The target was a pyridine nucleotide-disulphide oxidoreductase dimerisation domain-containing protein from a Gemmatimonadota bacterium.

Target sequence: MSDRFPVYGLFIDPALGRVGMTEKEAVAKGLNVLTATRRMSQIGRAKEMGETLGFAKLLVDADADTDLILGAAILGPGGDEIVNMLAAFMYSGLPCRRYPKSVLVHPTISELMPWILDSLKPVESSVG

Starting minibinder sequence: ENEIERFIIDSLEDLLDSSDDPELRRLIRRLIRRVRRAFAKAASGEYEFYYDEEYGYYRIRDGDNEILRLRFRPDQ

In silico complex, binder last:
């Protein structure tokens, strides 16, 4: 439809991928957001690769009927690939509860998505 | 130019603000410094900063050494 959001991959070690907005941007827009994080050390495939130093963060609109993914950043192996998949999902307009949970290929870095979605919590308010 | 640098730094800072792991925080701070230094040296002309049309990457290089490589997808 109309709106576009940034998507990029930085090939440093470890890789960084980003899609959508940061928490600061979402809060500044007056959105009520949920966040979750996941360390690469908690991901089996990252452990297999020995690439355990890294971090993923996801932002979701806290509106109970929309719960759209607002953005993500992944510092770790495959971060650039994961944000491509997230961009495709976000472009579909589907709420995050529609994200596939039990059919993902194992072991992969991108299977972190069901785990991180189960950990969503409200963000701390910023005083503006 | 620093617009691409800003996107990278904002993402790293967002992750830093969300981390309570000292080792991860040290990594993120180191990456922020590396990115800022790379763009500063590109601005001074010590490093080359360019868009590689053949591969679709922005790159910062020091001679033969690749310093940073960025794939930006303006898929709109």
């Amino acid at each position: 439809m109309s709106d576009r959001f940034p998507v990029y991959g930085l090939f440093i070690d470890p890789a960084l991928g980003r899609v959508g907005m940061t928490e600061k941007e979402a809060v500044a827009k007056g959105l009520n957001v949920l966040t979750a994080t996941r360390r690469m050390s908690q991901i089996g495939r990252a452990k297999e690769m020995g690439e355990t130093l890294g971090f993923a963060k996801l932002l979701v609109d806290a509106d109970a009927d929309t719960d759209l993914i607002l953005g993500a950043a992944i510092l770790g192996p495959g971060g650039d690939e994961i944000v491509n998949m997230l961009a495709a999902f976000m472009y579909s307009g589907l709420p995050c509860r529609r994200y596939p949970k039990s059919v993902l290929v194992h072991p992969t870095i991108s299977e972190l998505m069901p785990w991180i979605l189960d950990s969503l919590k409200p963000v701390e308010s910023s005083v503006g | 130019e620093n617009e691409i640098e800003r996107f990278i730094i904002d993402s790293l800072e967002d992750l830093l603000d969300s981390s309570d792991d000292p080792e991860l925080r040290r990594l993120i701070r180191r990456l922020i410094r590396r990115v800022r230094r790379a763009f500063a040296k590109a601005a001074s002309g010590e490093y080359e900063f360019y868009y590689d049309e053949e591969y679709g990457y922005y790159r910062i290089r020091d001679g033969d050494n690749e310093i940073l490589r960025l794939r930006f997808r303006p898929d709109q």

All structures and changes in binding described here were predicted by computation, and none was measured.

The first mutant, Gln76Met, performed about as well in silico as the starting design, which remained the template. In a binder loop, Gln76 had made a backbone hydrogen bond to target Arg4, whereas methionine rested against target Pro6. A polar contact was thus exchanged for a nonpolar one without evident benefit.

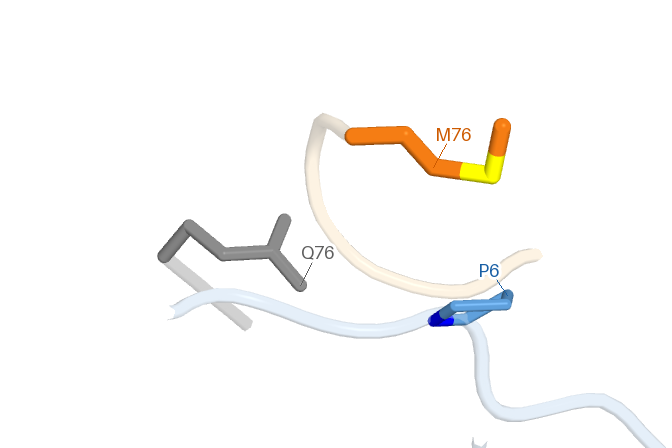
Gln76Met beside target Pro6, with the old binder overlaid on the new pose (old side chain gray, new side chain orange, target residues blue). The close-ups each come from a single predicted structure, whose polar contacts are dashed; the discussion ignores those that don't recur across predictions.

Asp20Trp left predicted affinity essentially unchanged and was not retained. The loop aspartate had formed a salt bridge with target Arg39, while tryptophan found no lasting partner, and several contacts shifted elsewhere. The bridge therefore seemed dispensable, perhaps because binder Asp21 also paired with Arg39.

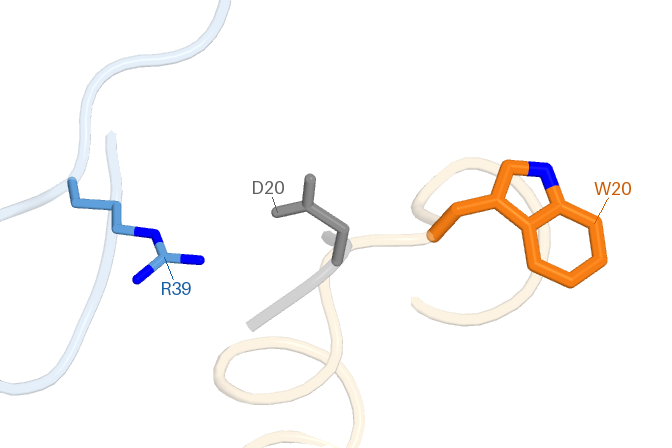
Asp20Trp, shown with target Arg39.

Asp14Val was predicted to destabilize the complex and was discarded. From the first helix, Asp14 had packed against target Thr22 and Lys57, formed a salt bridge with that lysine and hydrogen-bonded to the backbone of target Glu23, despite the like charge nearby. A valine side chain can make neither polar interaction, which plausibly explained the decline, although the mutant could not be placed reliably enough to assign its contacts.

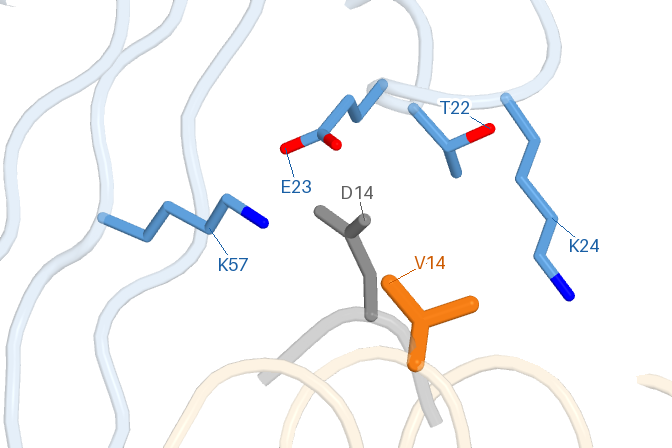
Asp14Val, shown with target Thr22, Glu23, Lys24 and Lys57.

By the model, the binder mutant Glu23Phe was about as likely to bind as the template, which stayed in place. This second-helix position had touched target Leu53, but the new ring lay against target Arg39. Elsewhere, binder Ser11 and Asp14 gained hydrogen bonds while Asp14 lost its salt bridge to target Lys57, so gains and losses may have cancelled.

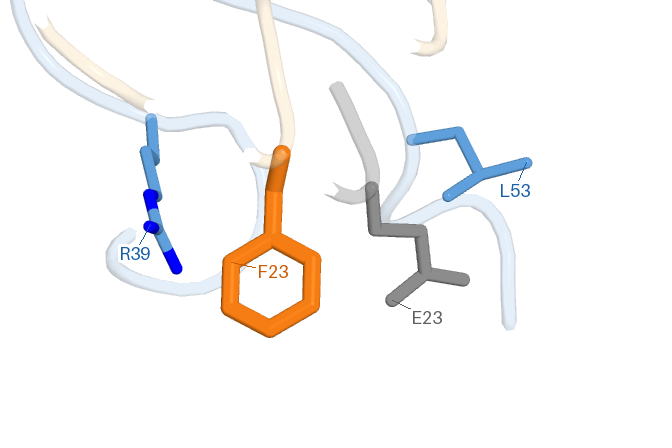
Binder Glu23Phe with target Arg39 and Leu53.

Arg69Lys, in the third strand, was comparable by the score and was not adopted. Both residues packed against target Phe11 and shared a main-chain hydrogen bond with it. Lysine preserves the positive charge and a long aliphatic stem, so the guanidinium group apparently added little.

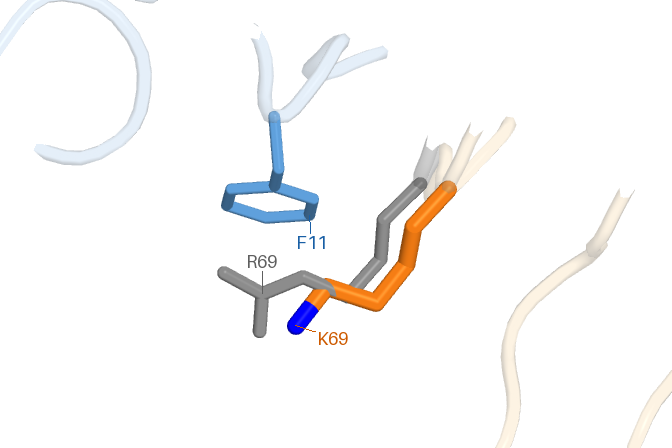
Arg69Lys beside target Phe11.

Predicted affinity was also largely unaffected by the binder mutation Glu23Thr, and the template was kept. The shorter threonine only grazed target Leu53, against which glutamate had packed, while binder Phe7 gained a contact with target Pro6. Close packing from position 23 thus appeared to matter little.

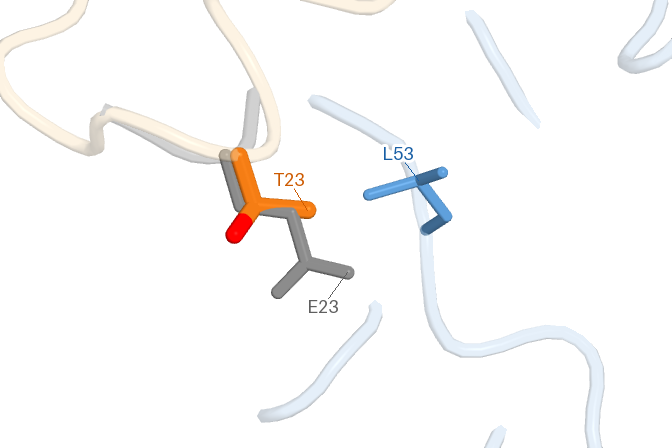
Binder Glu23Thr with target Leu53.

Glu23Ile, at the same binder position, matched the template in silico without replacing it. Like phenylalanine, isoleucine contacted target Arg39 instead of Leu53, and among other shifts binder Asp14 again lost its salt bridge to target Lys57. Because that loss was tolerated twice, the bridge alone probably did not account for the Asp14Val result.

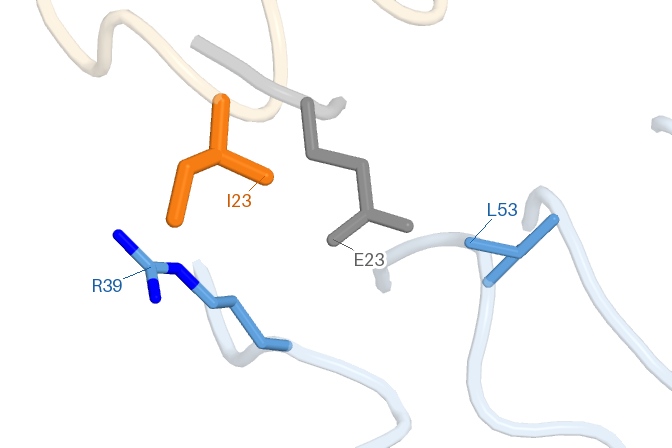
Binder Glu23Ile with target Arg39 and Leu53.

Leu27Val was predicted neither to stabilize nor to destabilize the complex appreciably, and was set aside. Although one carbon smaller, valine still reached target Pro14 and Leu53 from the second helix, and binder Leu31 now touched Pro14 as well. This nonpolar patch seemed to accept either aliphatic side chain.

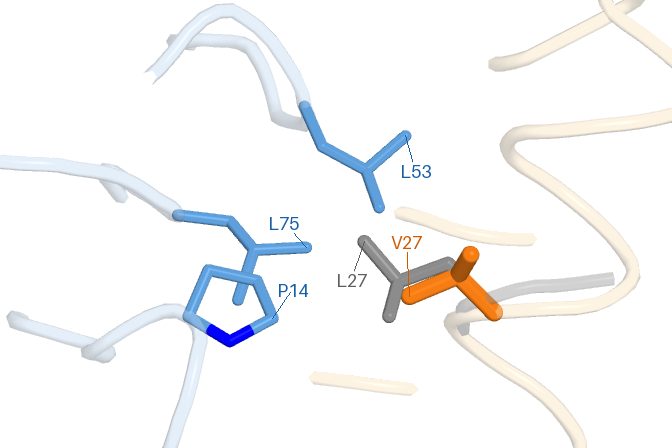
Leu27Val, shown with target Pro14, Leu53 and Leu75.

With Arg71His, predicted affinity increased, and this mutant became the template. In the third strand, histidine kept both of the arginine's interactions, a main-chain hydrogen bond with target Gly9 and packing against target Phe11. A compact, mostly neutral ring may suit an aromatic neighbour here better than a flexible cation, but the contacts themselves did not explain the gain.

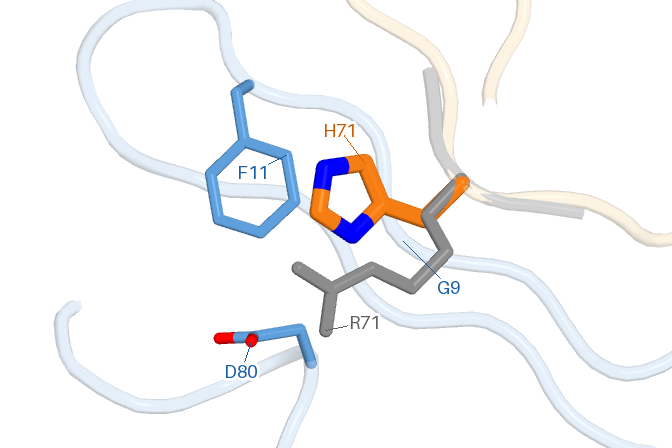
Arg71His, shown with target Gly9, Phe11 and Asp80.

Gln76Asn was on a par with the new template by the score and was not carried forward. In this background the terminal glutamine had no persistent contact with the target, and neither did the shorter asparagine. A few contacts changed elsewhere, including the loss of a salt bridge between binder Asp17 and target Lys24, at no evident cost.

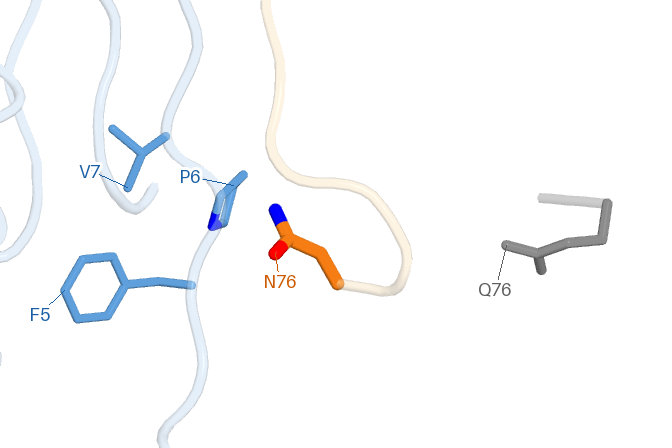
Gln76Asn with target Phe5, Pro6 and Val7, the old binder being overlaid on the new pose.

The model rated Leu70Met about equally likely to bind, so leucine was retained. That third-strand residue had touched both Tyr8 and Leu10 of the target, whereas methionine kept only Leu10. The binder also lost packing from Leu68 and His71 but gained a contact between its Phe7 and target Arg18, which may have partly compensated.

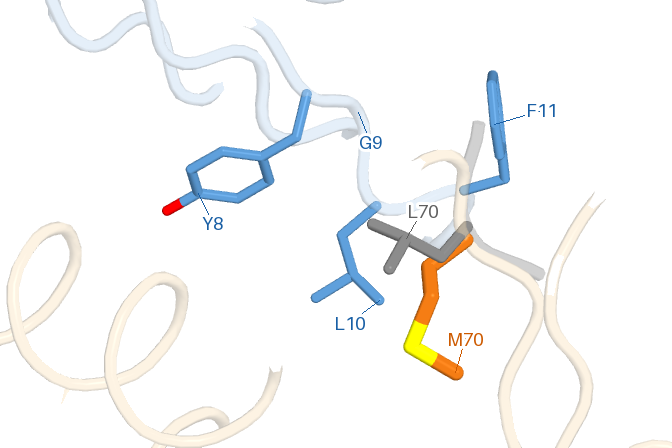
Leu70Met alongside target Tyr8, Gly9, Leu10 and Phe11.

Phe72Met outperformed the template in silico and was carried forward together with Arg71His. In the loop after the third strand, both side chains lay against target Tyr8. Binder Gln76, however, now touched target Pro6 and hydrogen-bonded to the backbone of target Val7, while binder Asp21 lost its salt bridge to target Arg39 and binder Leu68 its contact with target Ile12. The more flexible methionine may have let the binder's tail settle against the target.

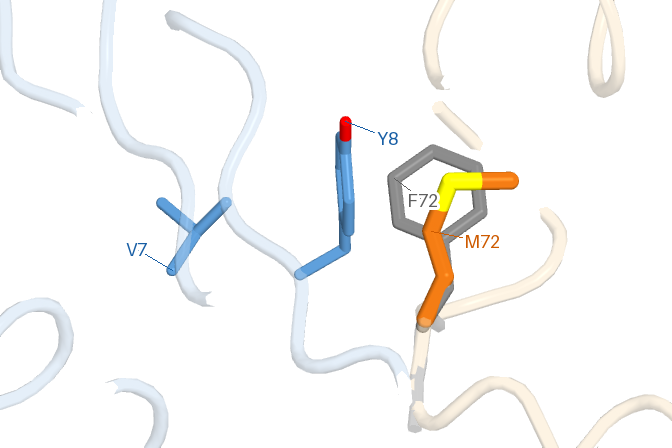
Phe72Met beside target Val7 and Tyr8.

Asp64Ser made no appreciable difference to predicted affinity and was left out. Neither residue engaged the target steadily from this loop, which suggested that its charge was unimportant to the interface. A new hydrogen bond from binder Arg34 to the backbone of target Ile12 brought no evident advantage.

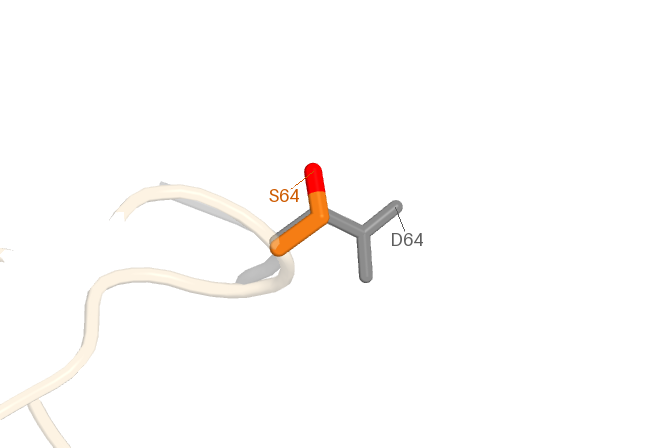
Asp64Ser, with no target residue near enough to be drawn.

Asp17Glu was roughly equivalent by the score, leaving the template unaltered. The mutation lengthened a first-helix side chain by one methylene and preserved its charge. Aspartate had no stable target partner in this template, and the added reach of glutamate did not supply one.

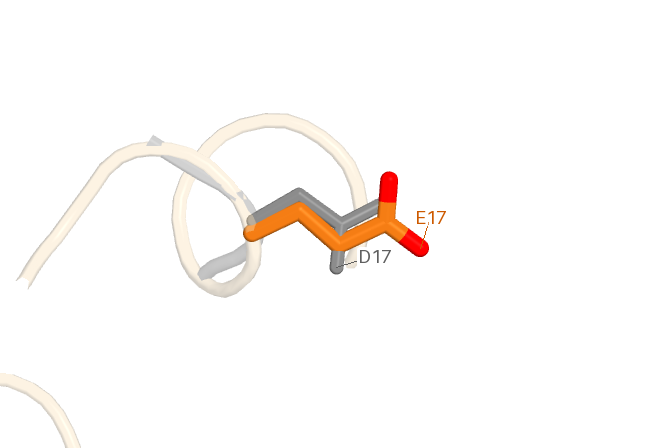
Asp17Glu, with no target residue within drawing range.

Phe7Met was predicted to stabilize the complex and was incorporated into the template. In the first helix, phenylalanine had made backbone hydrogen bonds to target Tyr8 and Arg18. Methionine kept only the bond to Tyr8 but also packed against that residue. An unbranched, adaptable side chain may have fitted the tyrosine better than a rigid ring did in this background.

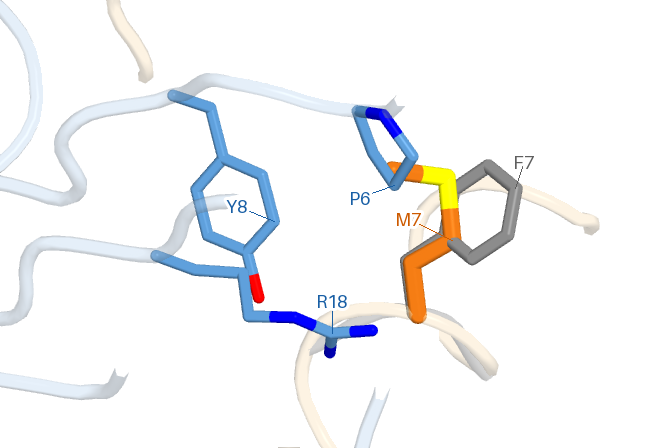
Phe7Met, shown with target Pro6, Tyr8 and Arg18.

The binder mutant Glu23Ala performed much like the updated template in silico and was not taken up. Alanine made only marginal contact with target Leu53, where glutamate had packed. As with the other replacements at this position, neither charge nor size appeared decisive.

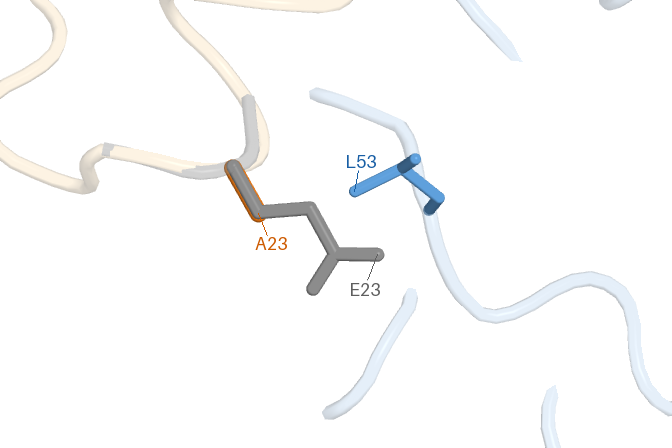
Binder Glu23Ala with target Leu53.

The best design overall was Phe7Met/Arg71His/Phe72Met. It was far superior to the starting design by the score, and its interface was predicted with confidence.

Final minibinder sequence: ENEIERMIIDSLEDLLDSSDDPELRRLIRRLIRRVRRAFAKAASGEYEFYYDEEYGYYRIRDGDNEILRLHMRPDQ

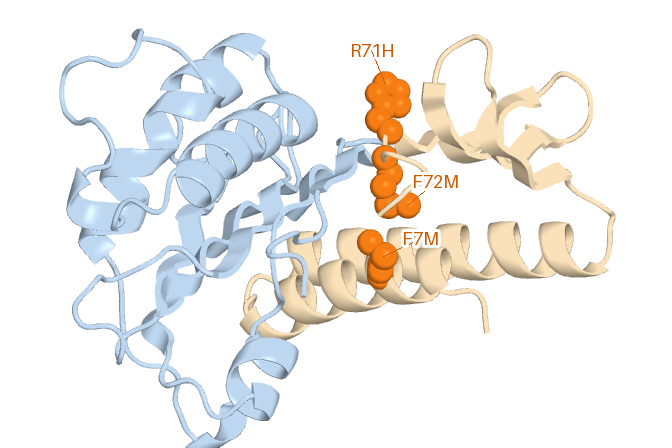
The whole final complex, with the target in pale blue, the binder in pale orange and the side chains that differ from the start as orange spheres.

Taken together, the predictions favored a binder that paired a strand with the target backbone at Gly9 and Phe11 and surrounded target Tyr8 with nonpolar side chains. Binder positions 69 and 71 supplied the pairing, with arginine or lysine accepted at 69 and histidine preferred to arginine at 71. Beside the tyrosine, methionine was preferred to phenylalanine at binder positions 7 and 72, although it offered no advantage over leucine at 70. Binder Leu15, Leu24, Leu27 and Leu31 covered a further hydrophobic surface that included target Pro14, Leu53, Phe55 and Leu75. Of those binder leucines only Leu27 was varied, and valine served about as well.

Among the polar residues, the predictions favored keeping aspartate at binder position 14, facing target Thr22, Glu23 and Lys57. Valine there was the substitution to avoid, and by inference so were other side chains unable to form hydrogen bonds. The replacements tried at binder positions 17, 20, 23, 64 and 76 were tolerated without predicted benefit, even when they added hydrophobic bulk. The predicted gains came instead from smaller side chains at positions that already faced target Tyr8 and Phe11.